# Nanobody substitutions against a nascent polypeptide-associated complex UBA domain protein

The target is a land plant nascent polypeptide-associated complex subunit alpha-like UBA domain-containing protein.

Target sequence: MEGGGGGEEGMIESREDSKDLQQQSKALDKLTDHVEDRQLDSTRVQEAMASISAAKEADLNAMRLREKELAAVKINAAEVDIIAIELELDKKVAERTLREHKGDAVAAIRYLLR

Starting nanobody, numbered sequentially along the chain: EVQLVESGGGLVRAGGSLRLSCAASLRSPNIIILRAGWFRQDPGKEREFVAAIMILTGRTSYPDSVKGRFTISKDNARNAVYLQMNNLKPEDTAVYYCAVVTISSSRSGQIRYWGQGTQVTVSS

Predicted structure:
């Protein structure tokens, strides 16, 4: 015959002798459940943060690869100057546009005029 | 690669007006005209700059001798450049030459082309 008593814990039900005390906390797991829940939530947060960080690193690496590819494009430095002067642009903008168009000054100019 | 044909010259009285045209024929779609201009030359004198236009921005330039009287303009659809000459004076009598500077995908750098000229004669 179990006697129920005022438990101190609403979810861990037993407090009195047959009713409740903790704690002990019961084997019934509720303390364990709470600890596991908090641990799982923290783990999920850390996994989400790691995923975000990995995605950011991949984006940075893709940008670095693109910049390396552009730097390898052969261009005529005089044509960079021509583009910058004729379109009244910063030389860096003219150079990048020329590289993005495989060193073709006509293609670069037409792109800039669109 | 580029041929220039001037027209619009002729005889006019002092104070009159003429409009010169320069039509450019591009042999390839891979050529862009960057600058165009007009120059003039009297017999026995050096060729004199008269007007220039930067095709891509529309900026113009003139020497003091013609500023306010001459206007250079362009028509990109026709690959044409014009020189409107107002309030003409006898000292404006000369052969007028059109010139363009181009850039091309097939050649590095800038290339200048000249027309054959058109006569302008201003009588008193």
């Amino acid at each position: 015959m179990e006697g129920g008593g005022g438990g101190e814990e609403g979810m861990i039900e037993s407090r009195e002798d047959s009713k409740d005390l903790q704690q002990q906390s019961k084997a019934l797991d509720k303390l364990t459940d709470h600890v596991e829940d908090r641990q799982l939530d923290s783990t999920r947060v850390q996994e989400a943060m790691a995923s975000i960080s990995a995605a950011k690193e991949a984006d940075l690496n893709a940008m670095r690869l693109r910049e390396k590819e552009l730097a390898a494009v052969k261009i005529n430095a005089a044509e960079v100057d021509i583009i910058a002067i004729e379109l009244e642009l910063d030389k860096k903008v003219a150079e990048r546009t020329l590289r993005e168009h495989k060193g073709d000054a006509v293609a670069a100019i037409r792109y800039l005029l669109r | 690669e580029v041929q220039l044909v001037e027209s619009g010259g002729g005889l006019v009285r002092a104070g009159g007006s003429l409009r010169l045209s320069c039509a450019a024929s591009l042999r390839s779609p891979n050529i862009i005209i960057l600058r165009a201009g007009w120059f003039r030359q009297d017999p026995g004198k050096e060729r004199e700059f008269v007007a220039a236009i930067m095709i891509l921005t529309g900026r113009t330039s003139y020497p003091d001798s013609v500023k306010g009287r001459f206007t250079i303009s362009k028509d990109n659809a026709r690959n044409a450049v014009y020189l409107q000459m107002n309030n003409l004076k006898p000292e404006d009598t000369a052969v007028y030459y059109c010139a363009v500077v181009t850039i091309s995908s097939s050649r590095s750098g800038q290339i200048r082309y000249w027309g054959q000229g058109t006569q302008v004669t201003v009588s008193s």

Nothing here was measured: all structures and effects on binding are computed predictions.

## Gln110Glu

The binder's CDR3 residue Gln110 rests against target Ile82. What does Gln110Glu do to the strength of the complex?

Prediction: It strengthens it, and this candidate becomes the parent sequence. Glu110 still touches Ile82 but puts a negative charge near target Glu86, while binder Thr57 loses target Leu87. These contacts do not explain the gain.

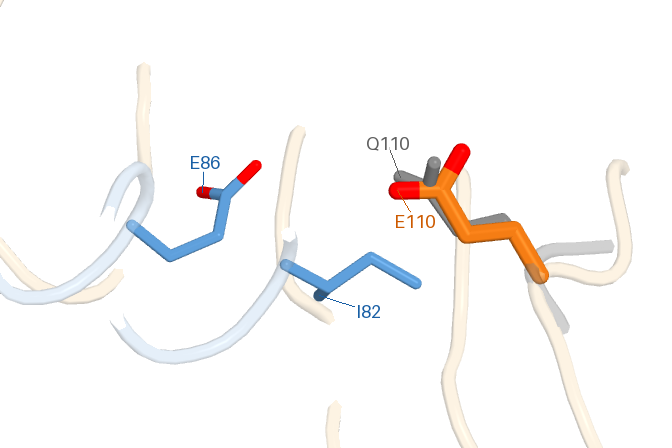
Gln110Glu with target Ile82 and Glu86; in close-ups, old side chains are gray, new ones orange and target residues blue. Here and below, any dashes link polar atoms that lie close in one sampled model; some don't hold up in repeat predictions, and the text doesn't count them.

## Thr57Lys, Ser104Gly and Ser105Asp

Binder Thr57 touches target Glu88, Ser104 grazes target Val106, and Ser105 hydrogen-bonds to target Asp104. Is binding impaired by Thr57Lys, Ser104Gly and Ser105Asp together?

Prediction: Yes, it is impaired. Lys57 reaches both Leu87 and Glu88 of the target, but Asp105 has no lasting contact. Repulsion from target Asp104 may contribute.

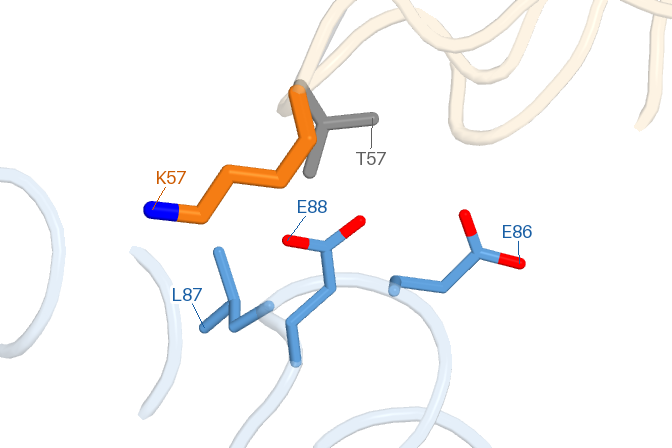
Thr57Lys with target Glu86, Leu87 and Glu88.

## Asn30Arg and Ser105Arg

Binder Asn30, in CDR1, brushes target Val106 and Arg110, and Ser105 bonds to target Asp104. Do Asn30Arg and Ser105Arg leave binding intact?

Prediction: No, they impair it severely, and no reliable bound arrangement emerges. Arginine might repel target Arg110 from position 30 or be too large for position 105.

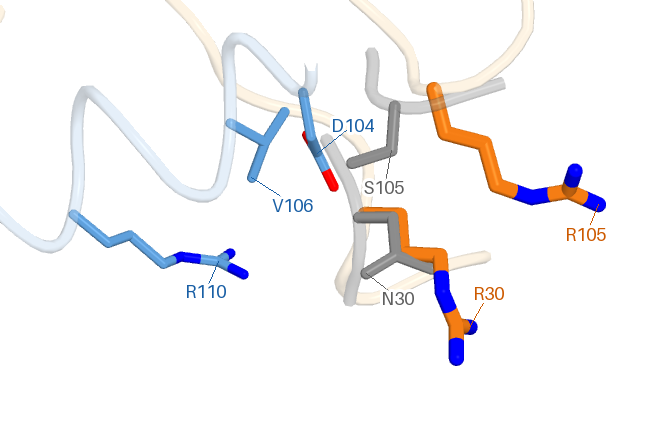
Ser105Arg and Asn30Arg, overlaid on the parent's pose, with target Asp104, Val106 and Arg110.

## Ser106Gly and Ser108Arg

Binder Ser106 has no stable target contact, while Ser108 hydrogen-bonds to target Asn76. Do Ser106Gly and Ser108Arg impair binding to the target?

Prediction: No, binding is about the same, and the parent sequence stays. Arg108 only skims target Asn76 and Glu79, and binder Gly109 loses its backbone hydrogen bond to Glu79. These polar contacts seem dispensable here.

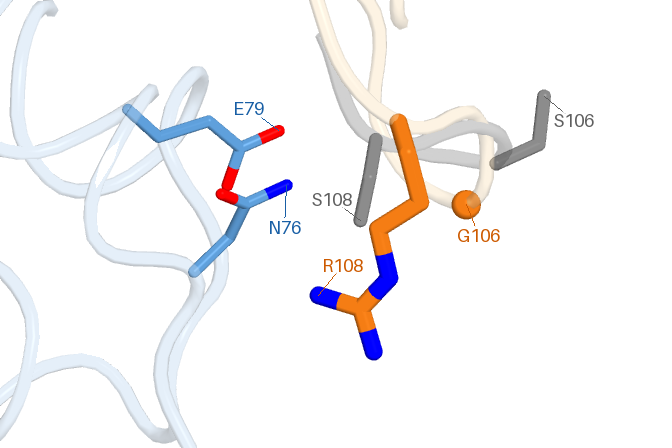
Ser108Arg and Ser106Gly with target Asn76 and Glu79.

## Arg35Gln, Thr57Asn and Ser104Tyr

Binder Arg35 forms a salt bridge with target Glu86, Thr57 touches target Glu88, and Ser104 grazes target Val106. Could you tell me whether Arg35Gln, Thr57Asn and Ser104Tyr make a weaker binder?

Prediction: Yes, a much weaker one, which cannot be placed on the target with confidence. Neutral glutamine cannot keep the salt bridge, a plausible cause, though the other substitutions may contribute.

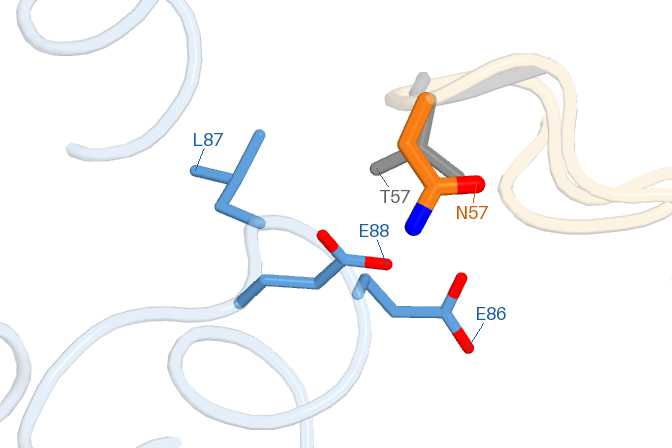
Thr57Asn, overlaid on the parent's pose, with target Glu86, Leu87 and Glu88.

## Ser105His

Binder Ser105 offers its small hydroxyl to target Asp104. Suppose Ser105His is introduced. What happens to binding?

Prediction: It probably weakens greatly. His105 keeps the hydrogen bond and also presses against target Asp104 and Val106. The bond alone is evidently insufficient, and the ring may be too bulky.

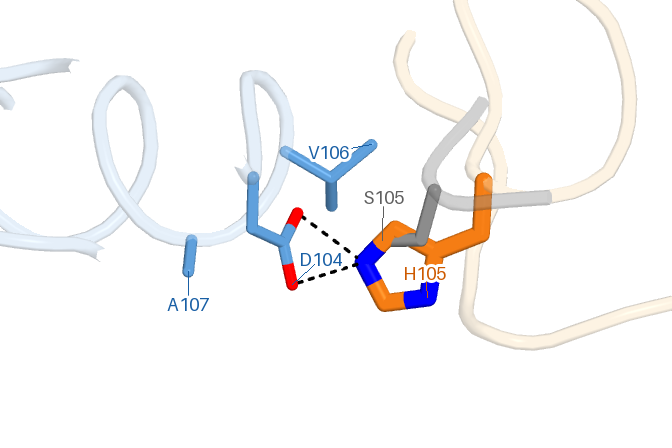
Ser105His with target Asp104, Val106 and Ala107.

## Arg35Leu and Leu56Phe

Binder Arg35 pairs with target Glu86, and Leu56, in CDR2, lies against target Leu87. What do Arg35Leu and Leu56Phe do to the strength of the complex?

Prediction: They weaken it sharply, leaving the binder's position uncertain. As with glutamine, leucine removes the positive partner of Glu86. The effect of Phe56 cannot be separated from that loss.

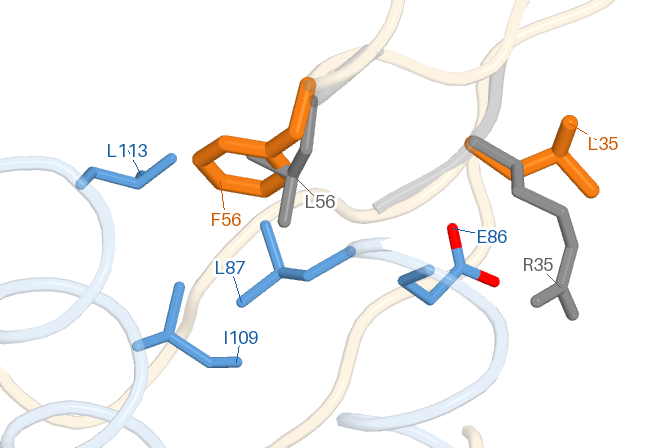
Leu56Phe and Arg35Leu, overlaid on the parent's pose, with target Glu86, Leu87, Ile109 and Leu113.

## Met54Lys and Ser108Pro

Binder Met54 sits against target Glu86, and Ser108 bonds to target Asn76. Is binding impaired by Met54Lys and Ser108Pro?

Prediction: Not at all; it is enhanced, and both enter the parent sequence. Lys54 only brushes target Ile85 and Glu86, and Pro108 skims target Asn76 and Glu79. Lysine may complement the acidic surface, or proline may stiffen CDR3, but the contacts establish neither.

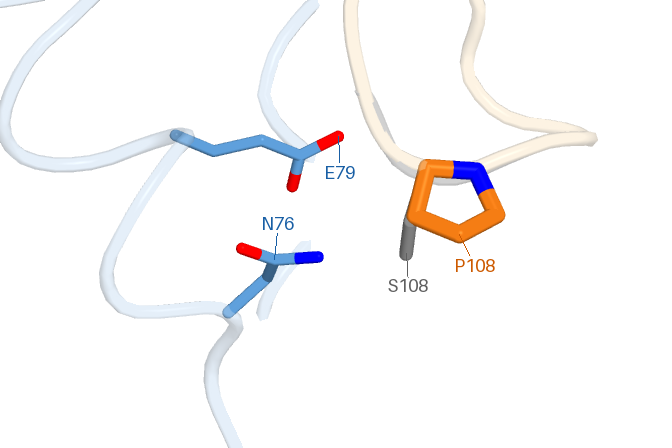
Ser108Pro with target Asn76 and Glu79.

## Arg112Ile

Binder Arg112, in CDR3, makes no persistent contact with the target. Does Arg112Ile leave binding intact?

Prediction: Yes, essentially untouched, and the parent sequence is retained. Ile112 also stays clear of the target, which probably explains why the charge matters little.

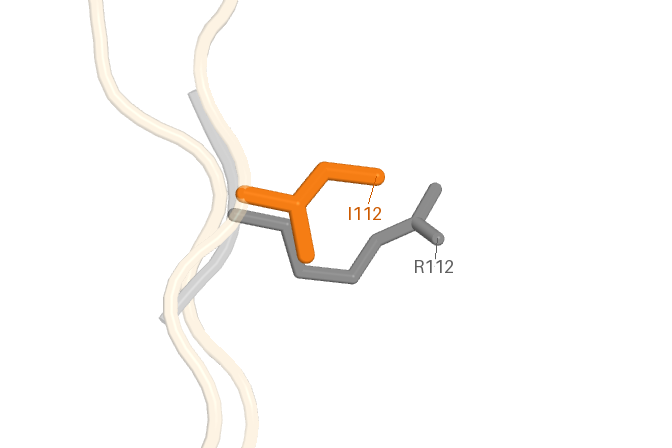
Arg112Ile, with no target residue near enough to draw.

## Asn30Tyr and Leu34Asn

Binder Asn30 lightly touches target Val106 and Arg110, while Leu34 leans on target Glu86. Do Asn30Tyr and Leu34Asn impair binding?

Prediction: Yes, heavily, and no dependable pose is found. Tyrosine, like arginine, may be too large at position 30, or losing the nonpolar Leu34 may unsettle CDR1.

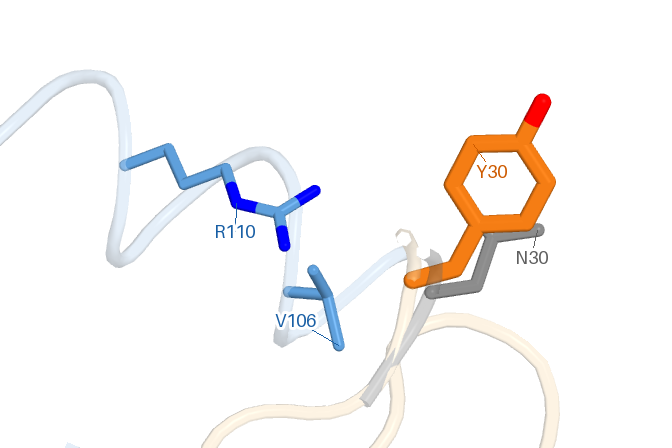
Asn30Tyr, overlaid on the parent's pose, with target Val106 and Arg110.

## Pro29Asp and Arg112Ile

The backbone of binder Pro29 hydrogen-bonds to target Arg110, while Arg112 lacks a steady partner. I wonder whether Pro29Asp and Arg112Ile make a weaker binder?

Prediction: Not weaker, just equivalent, so neither is kept. Asp29 makes the same backbone bond, which probably depends little on the side chain, and Ile112 remains out of contact.

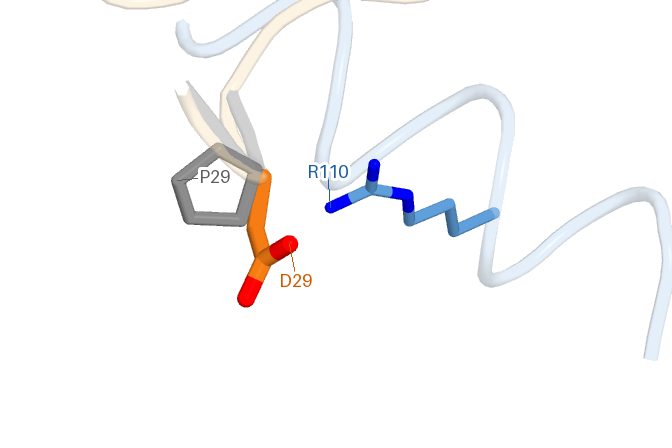
Pro29Asp with target Arg110.

## Thr57Val

Binder Thr57 rests on target Glu88. Suppose Thr57Val replaces its hydroxyl with a methyl group. What happens to binding?

Prediction: Probably little change, and the parent sequence stands. Val57 shifts to the nonpolar target Leu87. Binder Lys54 gains a salt bridge with target Glu88 and a hydrogen bond to the backbone of target Ile85, so the contacts seem to rearrange without net benefit.

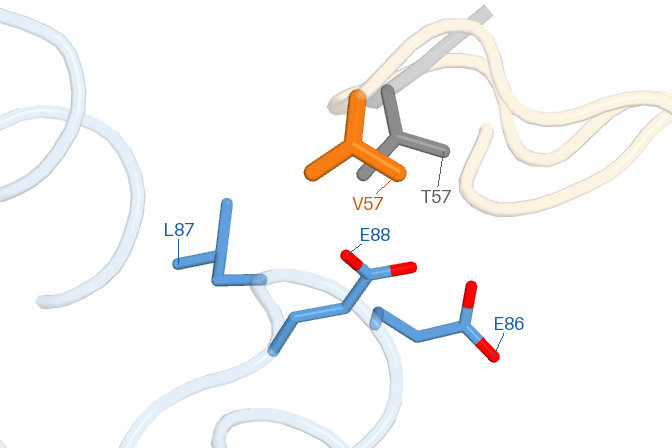
Thr57Val with target Glu86, Leu87 and Glu88.

## Arg35Ile, Ile103Phe and Gly109Ser

Binder Arg35 pairs with target Glu86, Ile103 nestles among target Glu79, Ile82 and Ala105, and the Gly109 backbone bonds to Glu79. What do Arg35Ile, Ile103Phe and Gly109Ser do to the strength of the complex?

Prediction: They weaken it drastically, with no trustworthy pose. Losing the Arg35 salt bridge is again a suspect, though Phe103 might also overfill its niche and Ser109 might distort the loop.

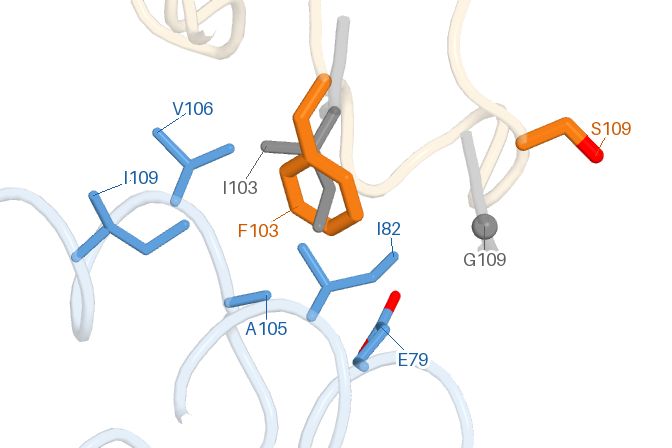
Ile103Phe and Gly109Ser with target Glu79, Ile82, Ala105, Val106 and Ile109.

## Leu56Phe, Ser104Glu and Ile111Thr

Binder Leu56 touches target Leu87, Ser104 grazes target Glu79 and Val106, and Ile111 has no regular contact. Is binding impaired by Leu56Phe, Ser104Glu and Ile111Thr?

Prediction: No, it is enhanced, and all three join the parent sequence. Phe56 spans target Leu87, Ile109 and Leu113, while Glu104 only brushes Val106 and Thr111 stays clear. The ring's wider hydrophobic coverage is a likely reason, though it is not isolated. Unlike the earlier Phe56 candidate, this one retains Arg35.

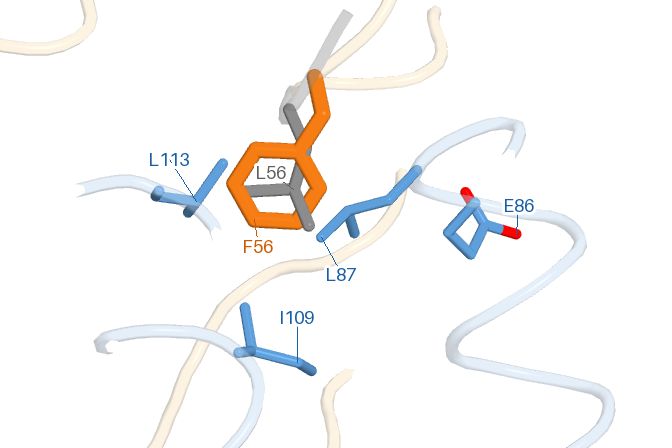
Leu56Phe with target Glu86, Leu87, Ile109 and Leu113.

## Phe56Leu and Thr111Tyr

Binder Phe56 covers target Leu87, Ile109 and Leu113, while Thr111 has no steady partner. Do Phe56Leu and Thr111Tyr leave binding intact?

Prediction: No, they impair it. Leu56 keeps Leu87 and Leu113 but misses Ile109, and Tyr111 finds no partner. Binder Leu34 and Lys54 gain contacts, but Ser105, Gly109 and Glu110 lose theirs. The result fits a preference for phenylalanine at 56, although Tyr111 could be disturbing CDR3.

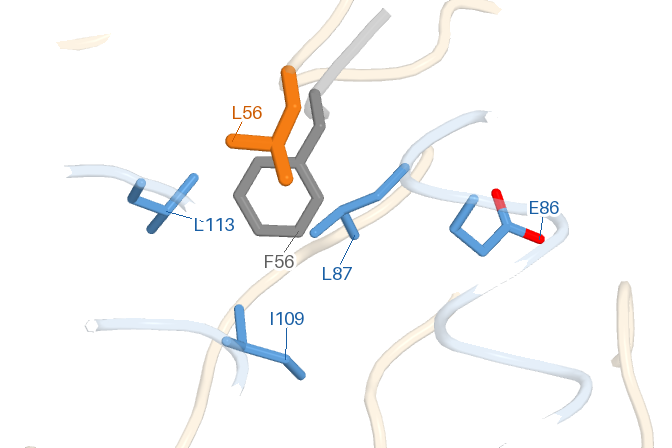
Phe56Leu with target Glu86, Leu87, Ile109 and Leu113.

## Thr57Ser and Arg107Phe

Binder Thr57 lies against target Glu88, and Arg107 skims target Glu79. Do Thr57Ser and Arg107Phe impair binding?

Prediction: No, binding is left much as it is, and the parent sequence is unchanged. Ser57 grazes target Glu86 and Glu88, and Phe107 skims Glu79. Both positions appear peripheral.

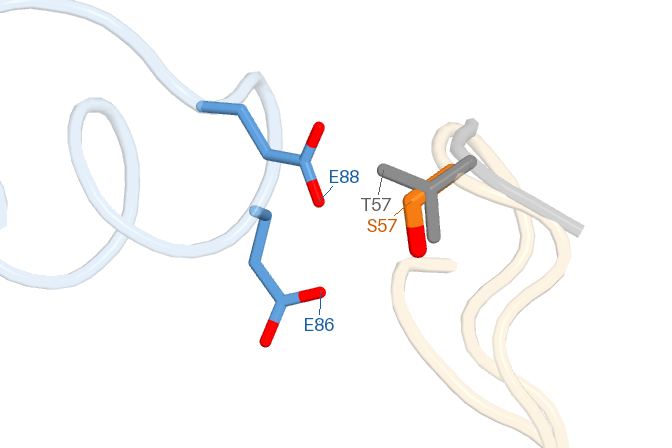
Thr57Ser with target Glu86 and Glu88.

## Ser105Tyr

Binder Ser105 hydrogen-bonds to target Asp104. Could you tell me whether Ser105Tyr makes a weaker binder?

Prediction: Yes, a far weaker one. Tyr105 lies against Asp104 without the hydrogen bond. Together with the histidine result, this suggests that the site has little room for a ring.

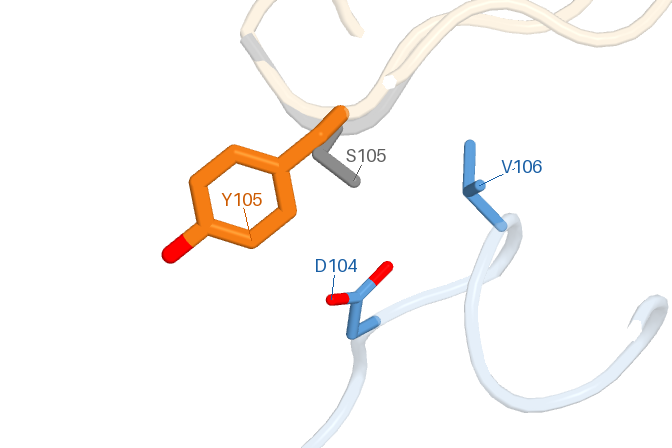
Ser105Tyr with target Asp104 and Val106.

## The final design

The best design carries Met54Lys, Leu56Phe, Ser104Glu, Ser108Pro, Gln110Glu and Ile111Thr. It is predicted to bind far better than the starting nanobody, with a confidently modelled interface.

Final sequence: EVQLVESGGGLVRAGGSLRLSCAASLRSPNIIILRAGWFRQDPGKEREFVAAIKIFTGRTSYPDSVKGRFTISKDNARNAVYLQMNNLKPEDTAVYYCAVVTIESSRPGETRYWGQGTQVTVSS

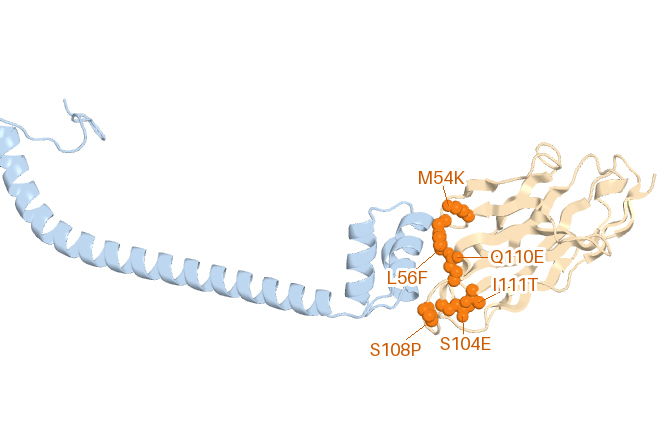
The whole final complex, with the target pale blue, the binder pale orange and side chains that differ from the start as orange spheres.

## What this target wants from a binder

The predictions favor positive charge facing the target's acidic Glu86 and Glu88, supplied by binder Arg35 and Arg59. Every candidate lacking Arg35 fares far worse, though each has other substitutions too. Arg59 is never varied.

They also favor nonpolar side chains against the target's helices: binder Phe56 over Leu87, Ile109 and Leu113, Ile32 over Val106, Ile109 and Arg110, and Ile103 by Ile82 and Ala105. The evidence for Phe56 comes from combined substitutions, and that for the isoleucines mainly from their modelled contacts.

Opposite target Asp104, the preference is for a small, neutral hydrogen-bond donor, Ser105. Rings there are predicted to be very costly, and candidates with either charge also lose ground. Enlarging Asn30 or making Leu34 polar looks risky, though neither is tested alone.

Glu110 improves predicted binding by itself, for unclear reasons, while Lys54 and Pro108 help as a pair. Binder positions 29, 57, 106, 107 and 112 accept some substitutions with little predicted effect.